# Side-chain edits in a minibinder for a cold-shock protein

The target was a Hyphomicrobiales protein of the cold-shock DNA-binding family.

Target sequence: MTIGTVKFFNATKGFGFIQPDDGAADVFVHISAVERAGMRTIVEGQKLSFDVVRDNRSGKSAAENLQAA

Starting binder sequence: SFSMKKIAIALLMLVLIDTPEDLTVDEERHDRLAKKIYNKYVKNSNLSYNEKIDVIDKHAKKVLEELIKEKKAKENQ

This is the structural model for those sequences.
Amino acid sequence: MTIGTVKFFNATKGFGFIQPDDGAADVFVHISAVERAGMRTIVEGQKLSFDVVRDNRSGKSAAENLQAA
Amino acid sequence: SFSMKKIAIALLMLVLIDTPEDLTVDEERHDRLAKKIYNKYVKNSNLSYNEKIDVIDKHAKKVLEELIKEKKAKENQ
């Protein structure tokens, strides 16, 4: 469980990055994770709680289990 | 400002996540493919921000097509 702030989100391309509050590296977020959380979109400056999960297809980490924080 | 190299990595992740094929690309190969797109088409371009995003997206989709062809070629061996 990590708390962070949306750094940007491009809803047209369906991706963005969340900046963790603890100063860890920015975390990729896909629009499908936003939709699974019951959210229409996310916006720059929005605070979220999330898990950091490795994406097996890309080998990179992504945000999952988004919740309002 | 947010790096276009990071955007290339992210758009390649997006294309792979959205594919119906069960493709995997290790982290080093993913980074190498994304960096190739950035260096070849974006790094020294005079394109606008939105044009750079579209070019990266276009070439990420071409990389996906090549990965699918590679997988199907192995299945025919």
């Amino acid at each position: 469980m990590t708390i962070g702030t949306v750094k940007f989100f491009n809803a047209t391309k369906g991706f963005g990055f969340i900046q963790p509050d603890d100063g860890a590296a920015d975390v990729f977020v896909h629009i499908s994770a936003v939709e699974r959380a019951g959210m229409r979109t996310i916006v720059e400056g929005q605070k979220l709680s999330f898990d950091v999960v490795r994406d097996n297809r890309s080998g990179k980490s992504a945000a999952e289990n988004l919740q309002a924080a | 400002s947010f790096s276009m190299k990071k955007i290339a990595i992210a758009l390649l992740m997006l294309v792979l996540i959205d594919t119906p094929e069960d493709l995997t690309v290790d982290e080093e190969r993913h980074d190498r493919l994304a960096k190739k797109i950035y260096n070849k088409y974006v790094k020294n371009s005079n394109l606008s921000y939105n044009e750079k995003i579209d070019v990266i997206d276009k070439h990420a989709k071409k990389v996906l097509e090549e990965l699918i062809k590679e997988k199907k070629a192995k299945e025919n061996q």

All structures and binding outcomes here are predictions drawn from modelled interfaces, not measurements.

1. Editing binder Leu23 to Ile greatly improved the modelled interface, and this variant became the working design. Either side chain only grazed target Arg57 from its loop, so local contacts did not explain the gain. Elsewhere, binder Leu14 gained packing against target Lys13 and Phe15, and binder Asp31 against target Lys60, suggesting an indirect effect.

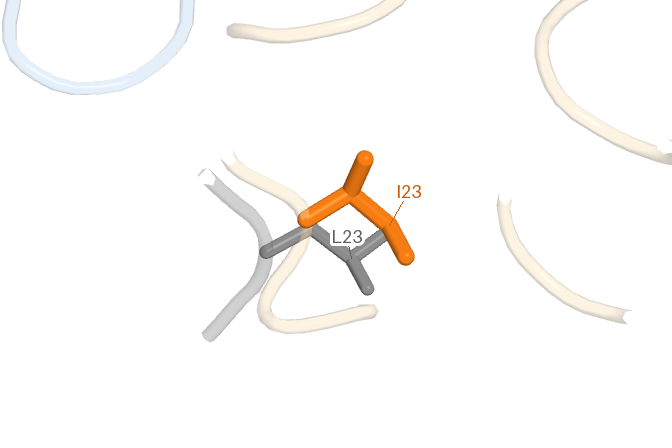
Leu23 to Ile, with the old side chain gray and the new orange; target residues, blue in close-ups, are too distant to appear here. Dashes in these pictures mark polar contacts in a single prediction; some don't hold up in repeat predictions, and the text doesn't count them.

2. Binder Met13 to Leu was predicted to destabilize the complex severely. From the first helix, methionine lay against target Phe28 and Lys60, whereas leucine kept only Phe28. The shorter, branched side chain probably could not span both.

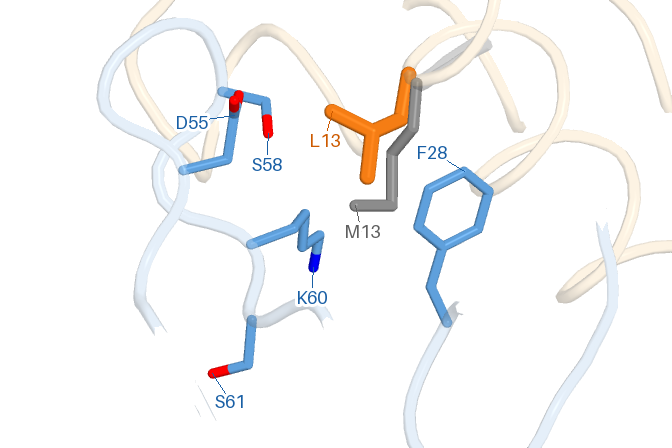
Met13 to Leu, with target Phe28, Asp55, Ser58 and Lys60.

3. With binder Ala10 to Trp, the modelled interface deteriorated sharply. Alanine's methyl group, on the first helix, had rested against target Phe15, Phe17 and Phe28. The variant could not be placed reliably, plausibly because an indole ring needed far more room than this aromatic patch allowed.

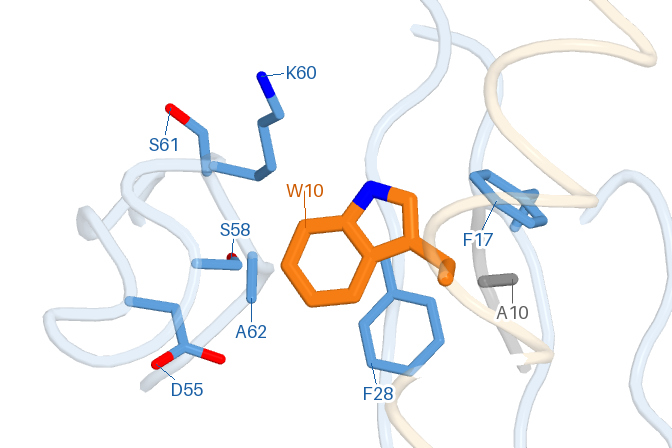
Ala10 to Trp, with target Phe17, Phe28, Asp55 and Lys60.

4. Binder Leu16 to Arg was expected to hurt binding substantially. This first-helix leucine packed against target Arg57 and Ser58, while its backbone hydrogen-bonded to Arg57. Arginine still touched Ser58 and bonded to the backbone of Arg57, but no longer packed against that residue. Bringing two positive charges together may have added to the cost.

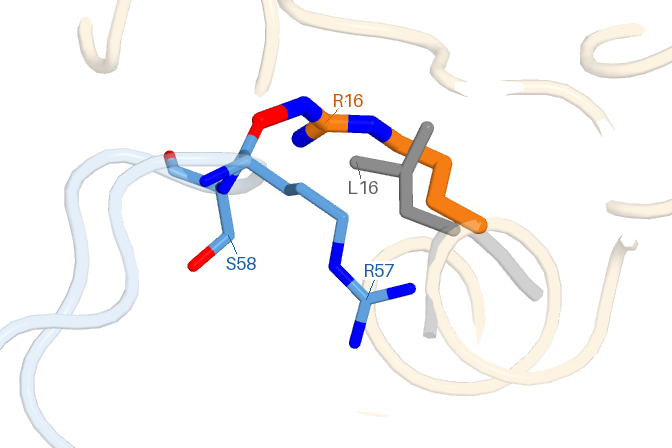
Leu16 to Arg beside target Arg57 and Ser58.

5. Changing binder Leu16 to Trp made the modelled interface deteriorate badly. No dependable bound arrangement emerged. A broad, rigid ring may have been unable to copy leucine's fit against the target's Arg57 and Ser58 loop, despite also being hydrophobic.

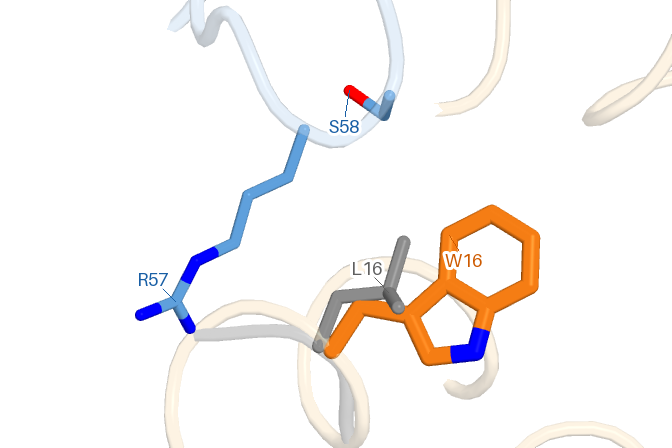
Leu16 to Trp beside target Arg57 and Ser58.

6. Binder Ala10 to Leu was predicted to be strongly destabilizing to the complex. The binder's placement became uncertain. Leucine usually suits aromatic surfaces, so the likely problem was space between the helix and the target's phenylalanines.

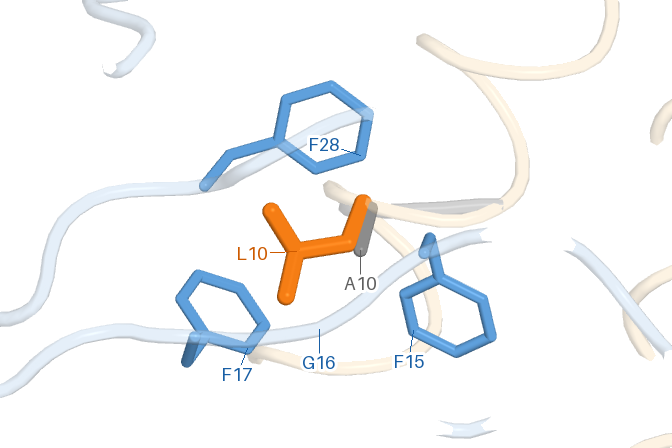
Ala10 to Leu, overlaid on the working design's pose, with target Phe15, Phe17 and Phe28.

7. The modelled interface deteriorated greatly with binder Glu27 to Phe. Both side chains reached from the second helix to lie against target Gly59 and Lys60, but only glutamate formed a salt bridge with the lysine. Packing apparently could not replace that charge pairing.

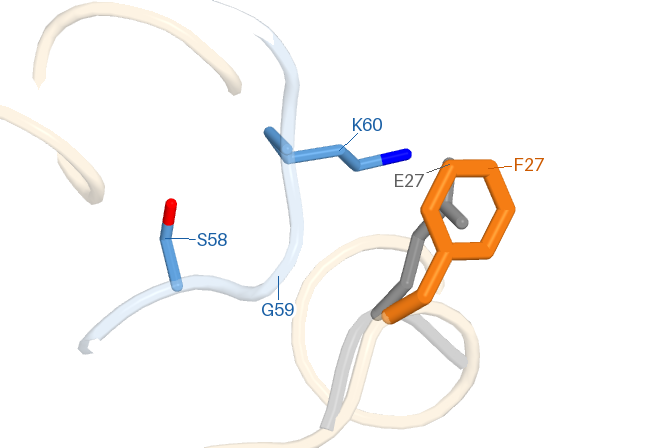
Glu27 to Phe, with target Ser58, Gly59 and Lys60.

8. Binder Met13 to Tyr was expected to hurt binding. Tyrosine kept the contacts with target Phe28 and Lys60, reached Ser58 and hydrogen-bonded to Asp55. However, binder Leu16 lost its packing against target Arg57 and Ser58, and binder Leu14 lost target Lys13. These neighbouring losses may have outweighed the ring's new contacts.

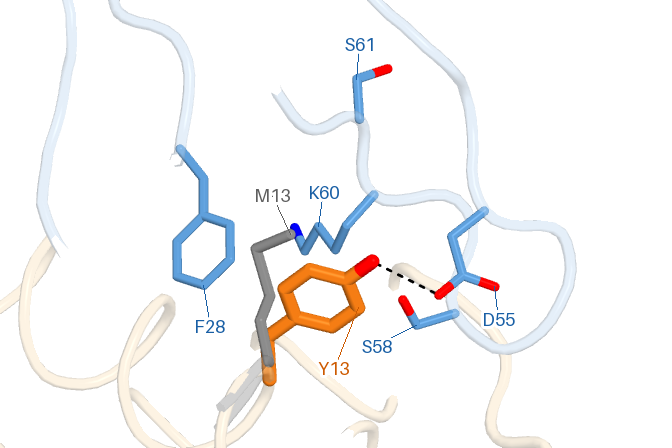
Met13 to Tyr among target Phe28, Asp55, Ser58 and Lys60.

9. Editing binder Leu14 to Gln was predicted to destabilize the complex. On the first helix, leucine's packing against target Lys13 and Phe15 gave way to a hydrogen bond to the Lys13 backbone and contact with target His30. The new bond perhaps did not repay the lost nonpolar contact and the cost of stripping water from an amide.

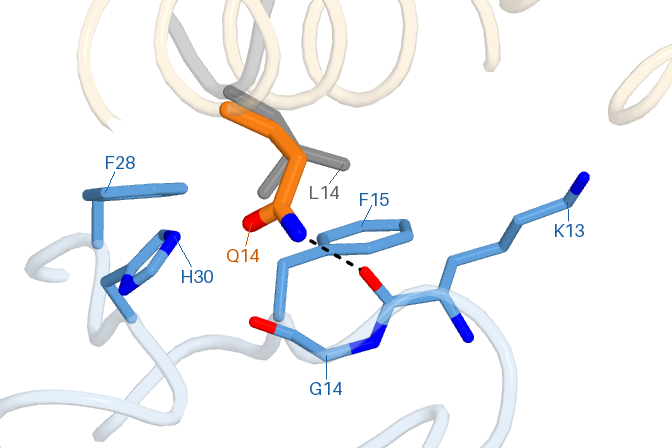
Leu14 to Gln, with target Lys13, Phe15 and His30.

10. Binder Ala10 to Lys caused a large deterioration in the modelled interface. The prediction offered no trustworthy placement. A long, charged side chain was presumably a poor match for the close, nonpolar surface of target Phe15, Phe17 and Phe28.

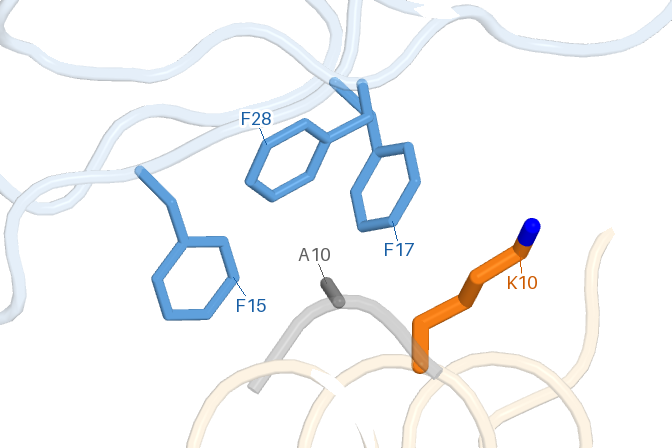
Ala10 to Lys, with target Phe15, Phe17 and Phe28.

11. Binder Ala10 to Gly was predicted to stabilize the complex greatly, and joined Ile23 in the working design. Glycine only brushed the target phenylalanines that alanine had pressed against. Meanwhile, binder Phe2 gained packing with target Phe17, although binder Ile7 lost target Phe15. Glycine normally costs helix stability, so the result suggested that even a methyl group crowded this spot, consistent with the tryptophan, leucine and lysine variants.

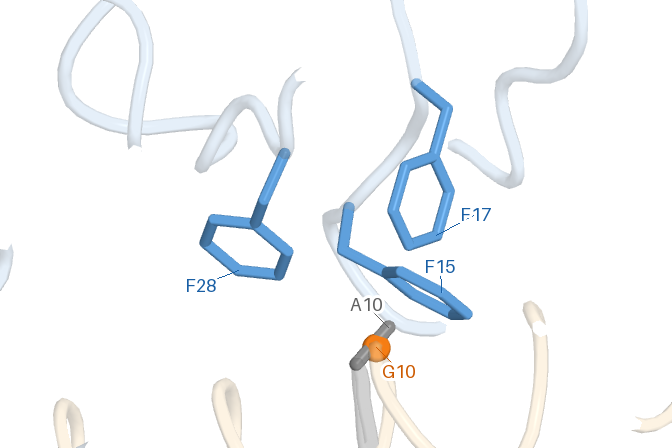
Ala10 to Gly, with target Phe15, Phe17 and Phe28.

12. Changing binder Gly10 to Asp was expected to hurt binding severely. The complex could no longer be modelled with confidence. Aspartate would have restored bulk and pointed a carboxylate at the target's aromatic rings, probably an unfavourable combination.

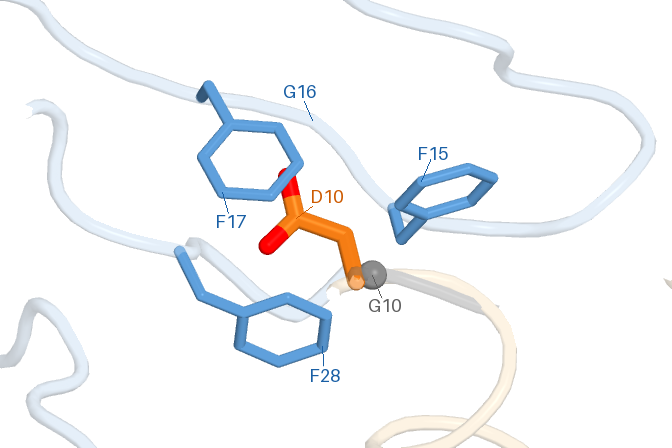
Gly10 to Asp, overlaid on the working design's pose, with target Phe15, Phe17 and Phe28.

13. Binder Ile17 to Glu left the modelled interface about as good as before, and was not kept. This first-helix isoleucine touched target Phe28, His30 and Asp55. Glutamate retained only the His30 packing and sat near the like charge of Asp55. Binder Asp31 regained packing with target Lys60, but the contacts did not clearly explain the tolerance.

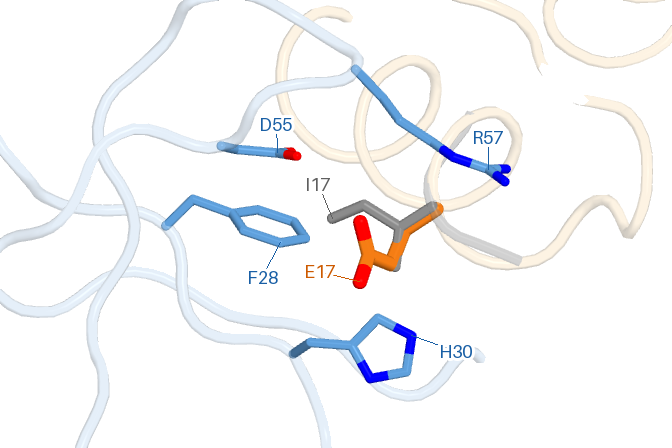
Ile17 to Glu, with target Phe28, His30, Asp55 and Arg57.

14. For binder Thr19 to Ser, the prediction was a strongly destabilized complex. This loop threonine had hydrogen-bonded to target Arg57 through its backbone, which serine could also do in principle, yet the variant had no reliable placement. Threonine's branching may have helped hold the loop in shape.

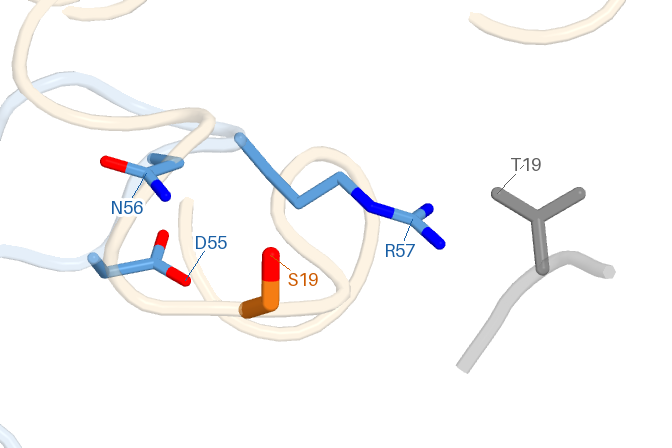
Thr19 to Ser, overlaid on the working design's pose, with target Asp55, Asn56 and Arg57.

15. With binder Leu16 to Lys, the modelled interface deteriorated. Lysine kept leucine's contacts with target Arg57 and added a hydrogen bond to its backbone, but lost target Ser58. Binder Glu21 and Thr24 also lost contacts with Arg57, although binder Ile17 gained one. Leucine seemed to fit this target loop better than any replacement tried.

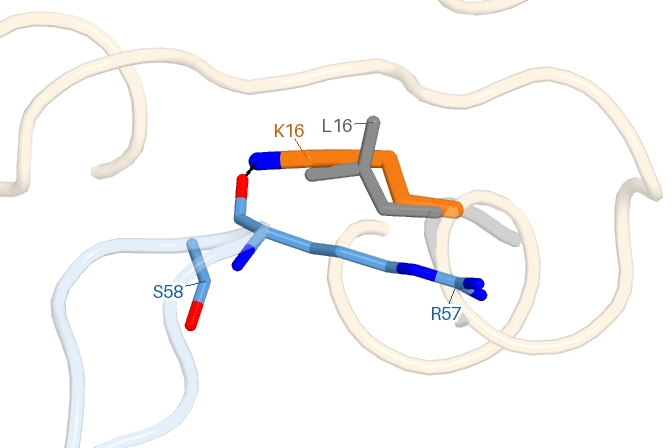
Leu16 to Lys beside target Arg57 and Ser58.

16. Binder Phe2 to Met was expected neither to help nor to hurt appreciably, and the working design kept phenylalanine. From the N-terminal loop, both side chains lay against target Lys7, Phe8 and Phe17. Nonpolar bulk apparently sufficed there without a ring.

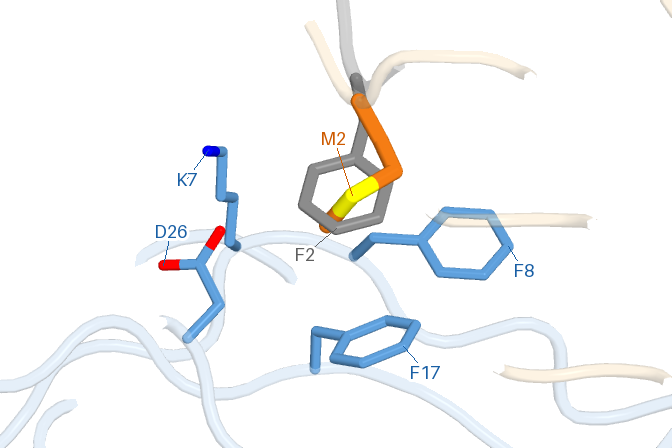
Phe2 to Met, with target Lys7, Phe8, Phe17 and Asp26.

17. Editing binder Ile23 to Glu was predicted to destabilize the complex sharply. Isoleucine had made only glancing contact with target Arg57, and offering an opposite charge left the binding arrangement uncertain. Together with the leucine comparison, this suggested that the position mattered through the shape of the binder's own loop.

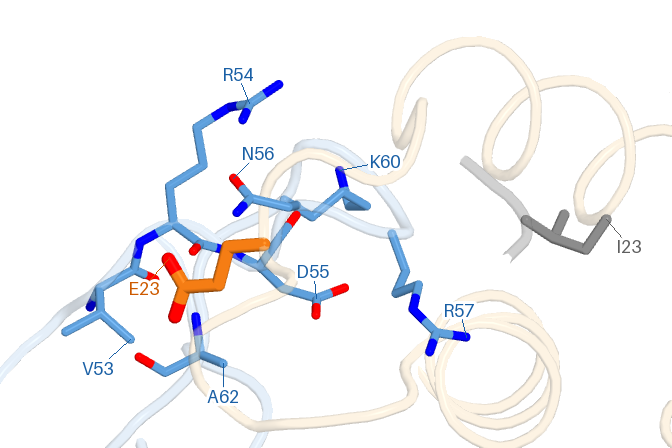
Ile23 to Glu, overlaid on the working design's pose, with target Arg54, Asp55, Arg57 and Lys60.

18. Binder Leu14 to Thr improved the modelled interface and was carried into the working design. Where leucine had packed against target Lys13 and Phe15, threonine only skimmed them, along with target Gly14, Phe28 and His30. Binder Met13 now reached target Asp55, and binder Glu27 formed a backbone hydrogen bond with target Ser58. Since glutamine had fared worse, smaller size was a likelier explanation than polarity.

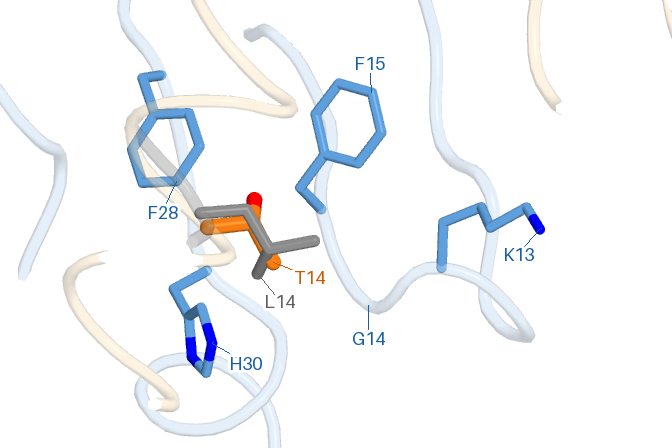
Leu14 to Thr among target Lys13, Gly14, Phe15, Phe28 and His30.

19. Binder Asp54 to Trp was expected to hurt binding greatly. From the third helix, aspartate had formed a salt bridge with target Lys13. The variant could not be positioned with confidence, and the lost charge, the added bulk or both may have been responsible.

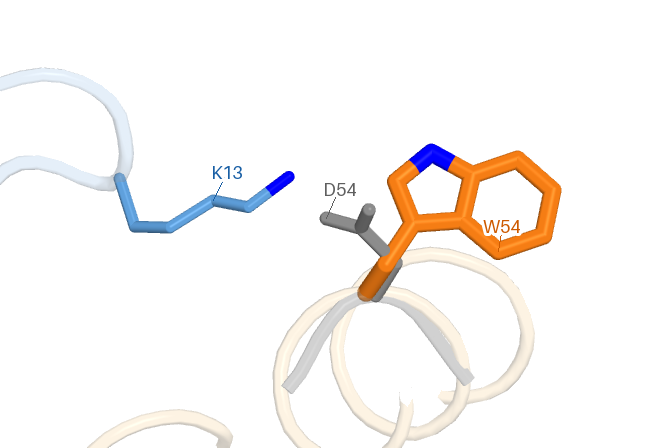
Asp54 to Trp, overlaid on the working design's pose, with target Lys13.

The best design overall was variant 18, which combined Leu23 to Ile, Ala10 to Gly and Leu14 to Thr. Its complex was predicted with confidence, and its modelled interface was greatly improved over the start.

Final binder sequence: SFSMKKIAIGLLMTVLIDTPEDITVDEERHDRLAKKIYNKYVKNSNLSYNEKIDVIDKHAKKVLEELIKEKKAKENQ

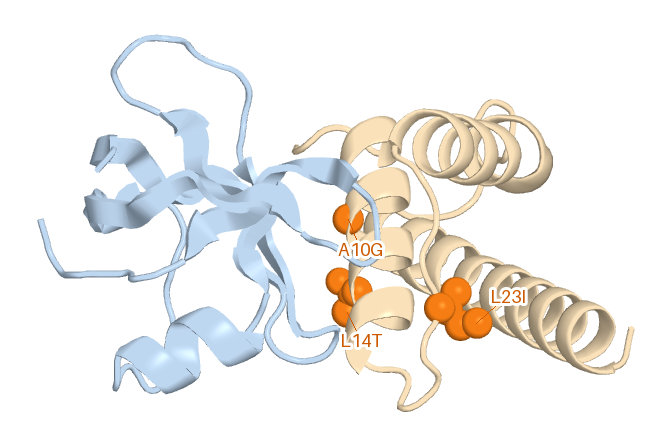
The final complex, with the target pale blue, the binder pale orange and side chains that differ from the start as orange spheres.

Against this target, the predictions favored a first helix lying close over target Phe15, Phe17 and Phe28, with glycine at binder position 10 and a compact threonine at 14. Binder Phe2, Ile7, Leu11, Met13 and Ile17 supplied the surrounding nonpolar packing. Methionine was preferred at 13, while position 2 tolerated methionine and 17 tolerated glutamate.

Along the target's Arg57 and Ser58 loop, they favored binder Leu16 and a backbone-bonded binder loop containing the beta-branched Thr19 and Ile23. Salt bridges completed the modelled interface: binder Glu27 and Asp31 with target Lys60, binder Asp54 and Asp57 with target Lys13, and binder Lys6 with target Asp26.

The predictions disfavored any side chain tried at binder position 10, tryptophan or positive charge at 16, serine at 19, glutamate at 23, and aromatic rings in place of the acids at 27 and 54. They also gave little reason to add a hydrogen bond at the expense of existing packing.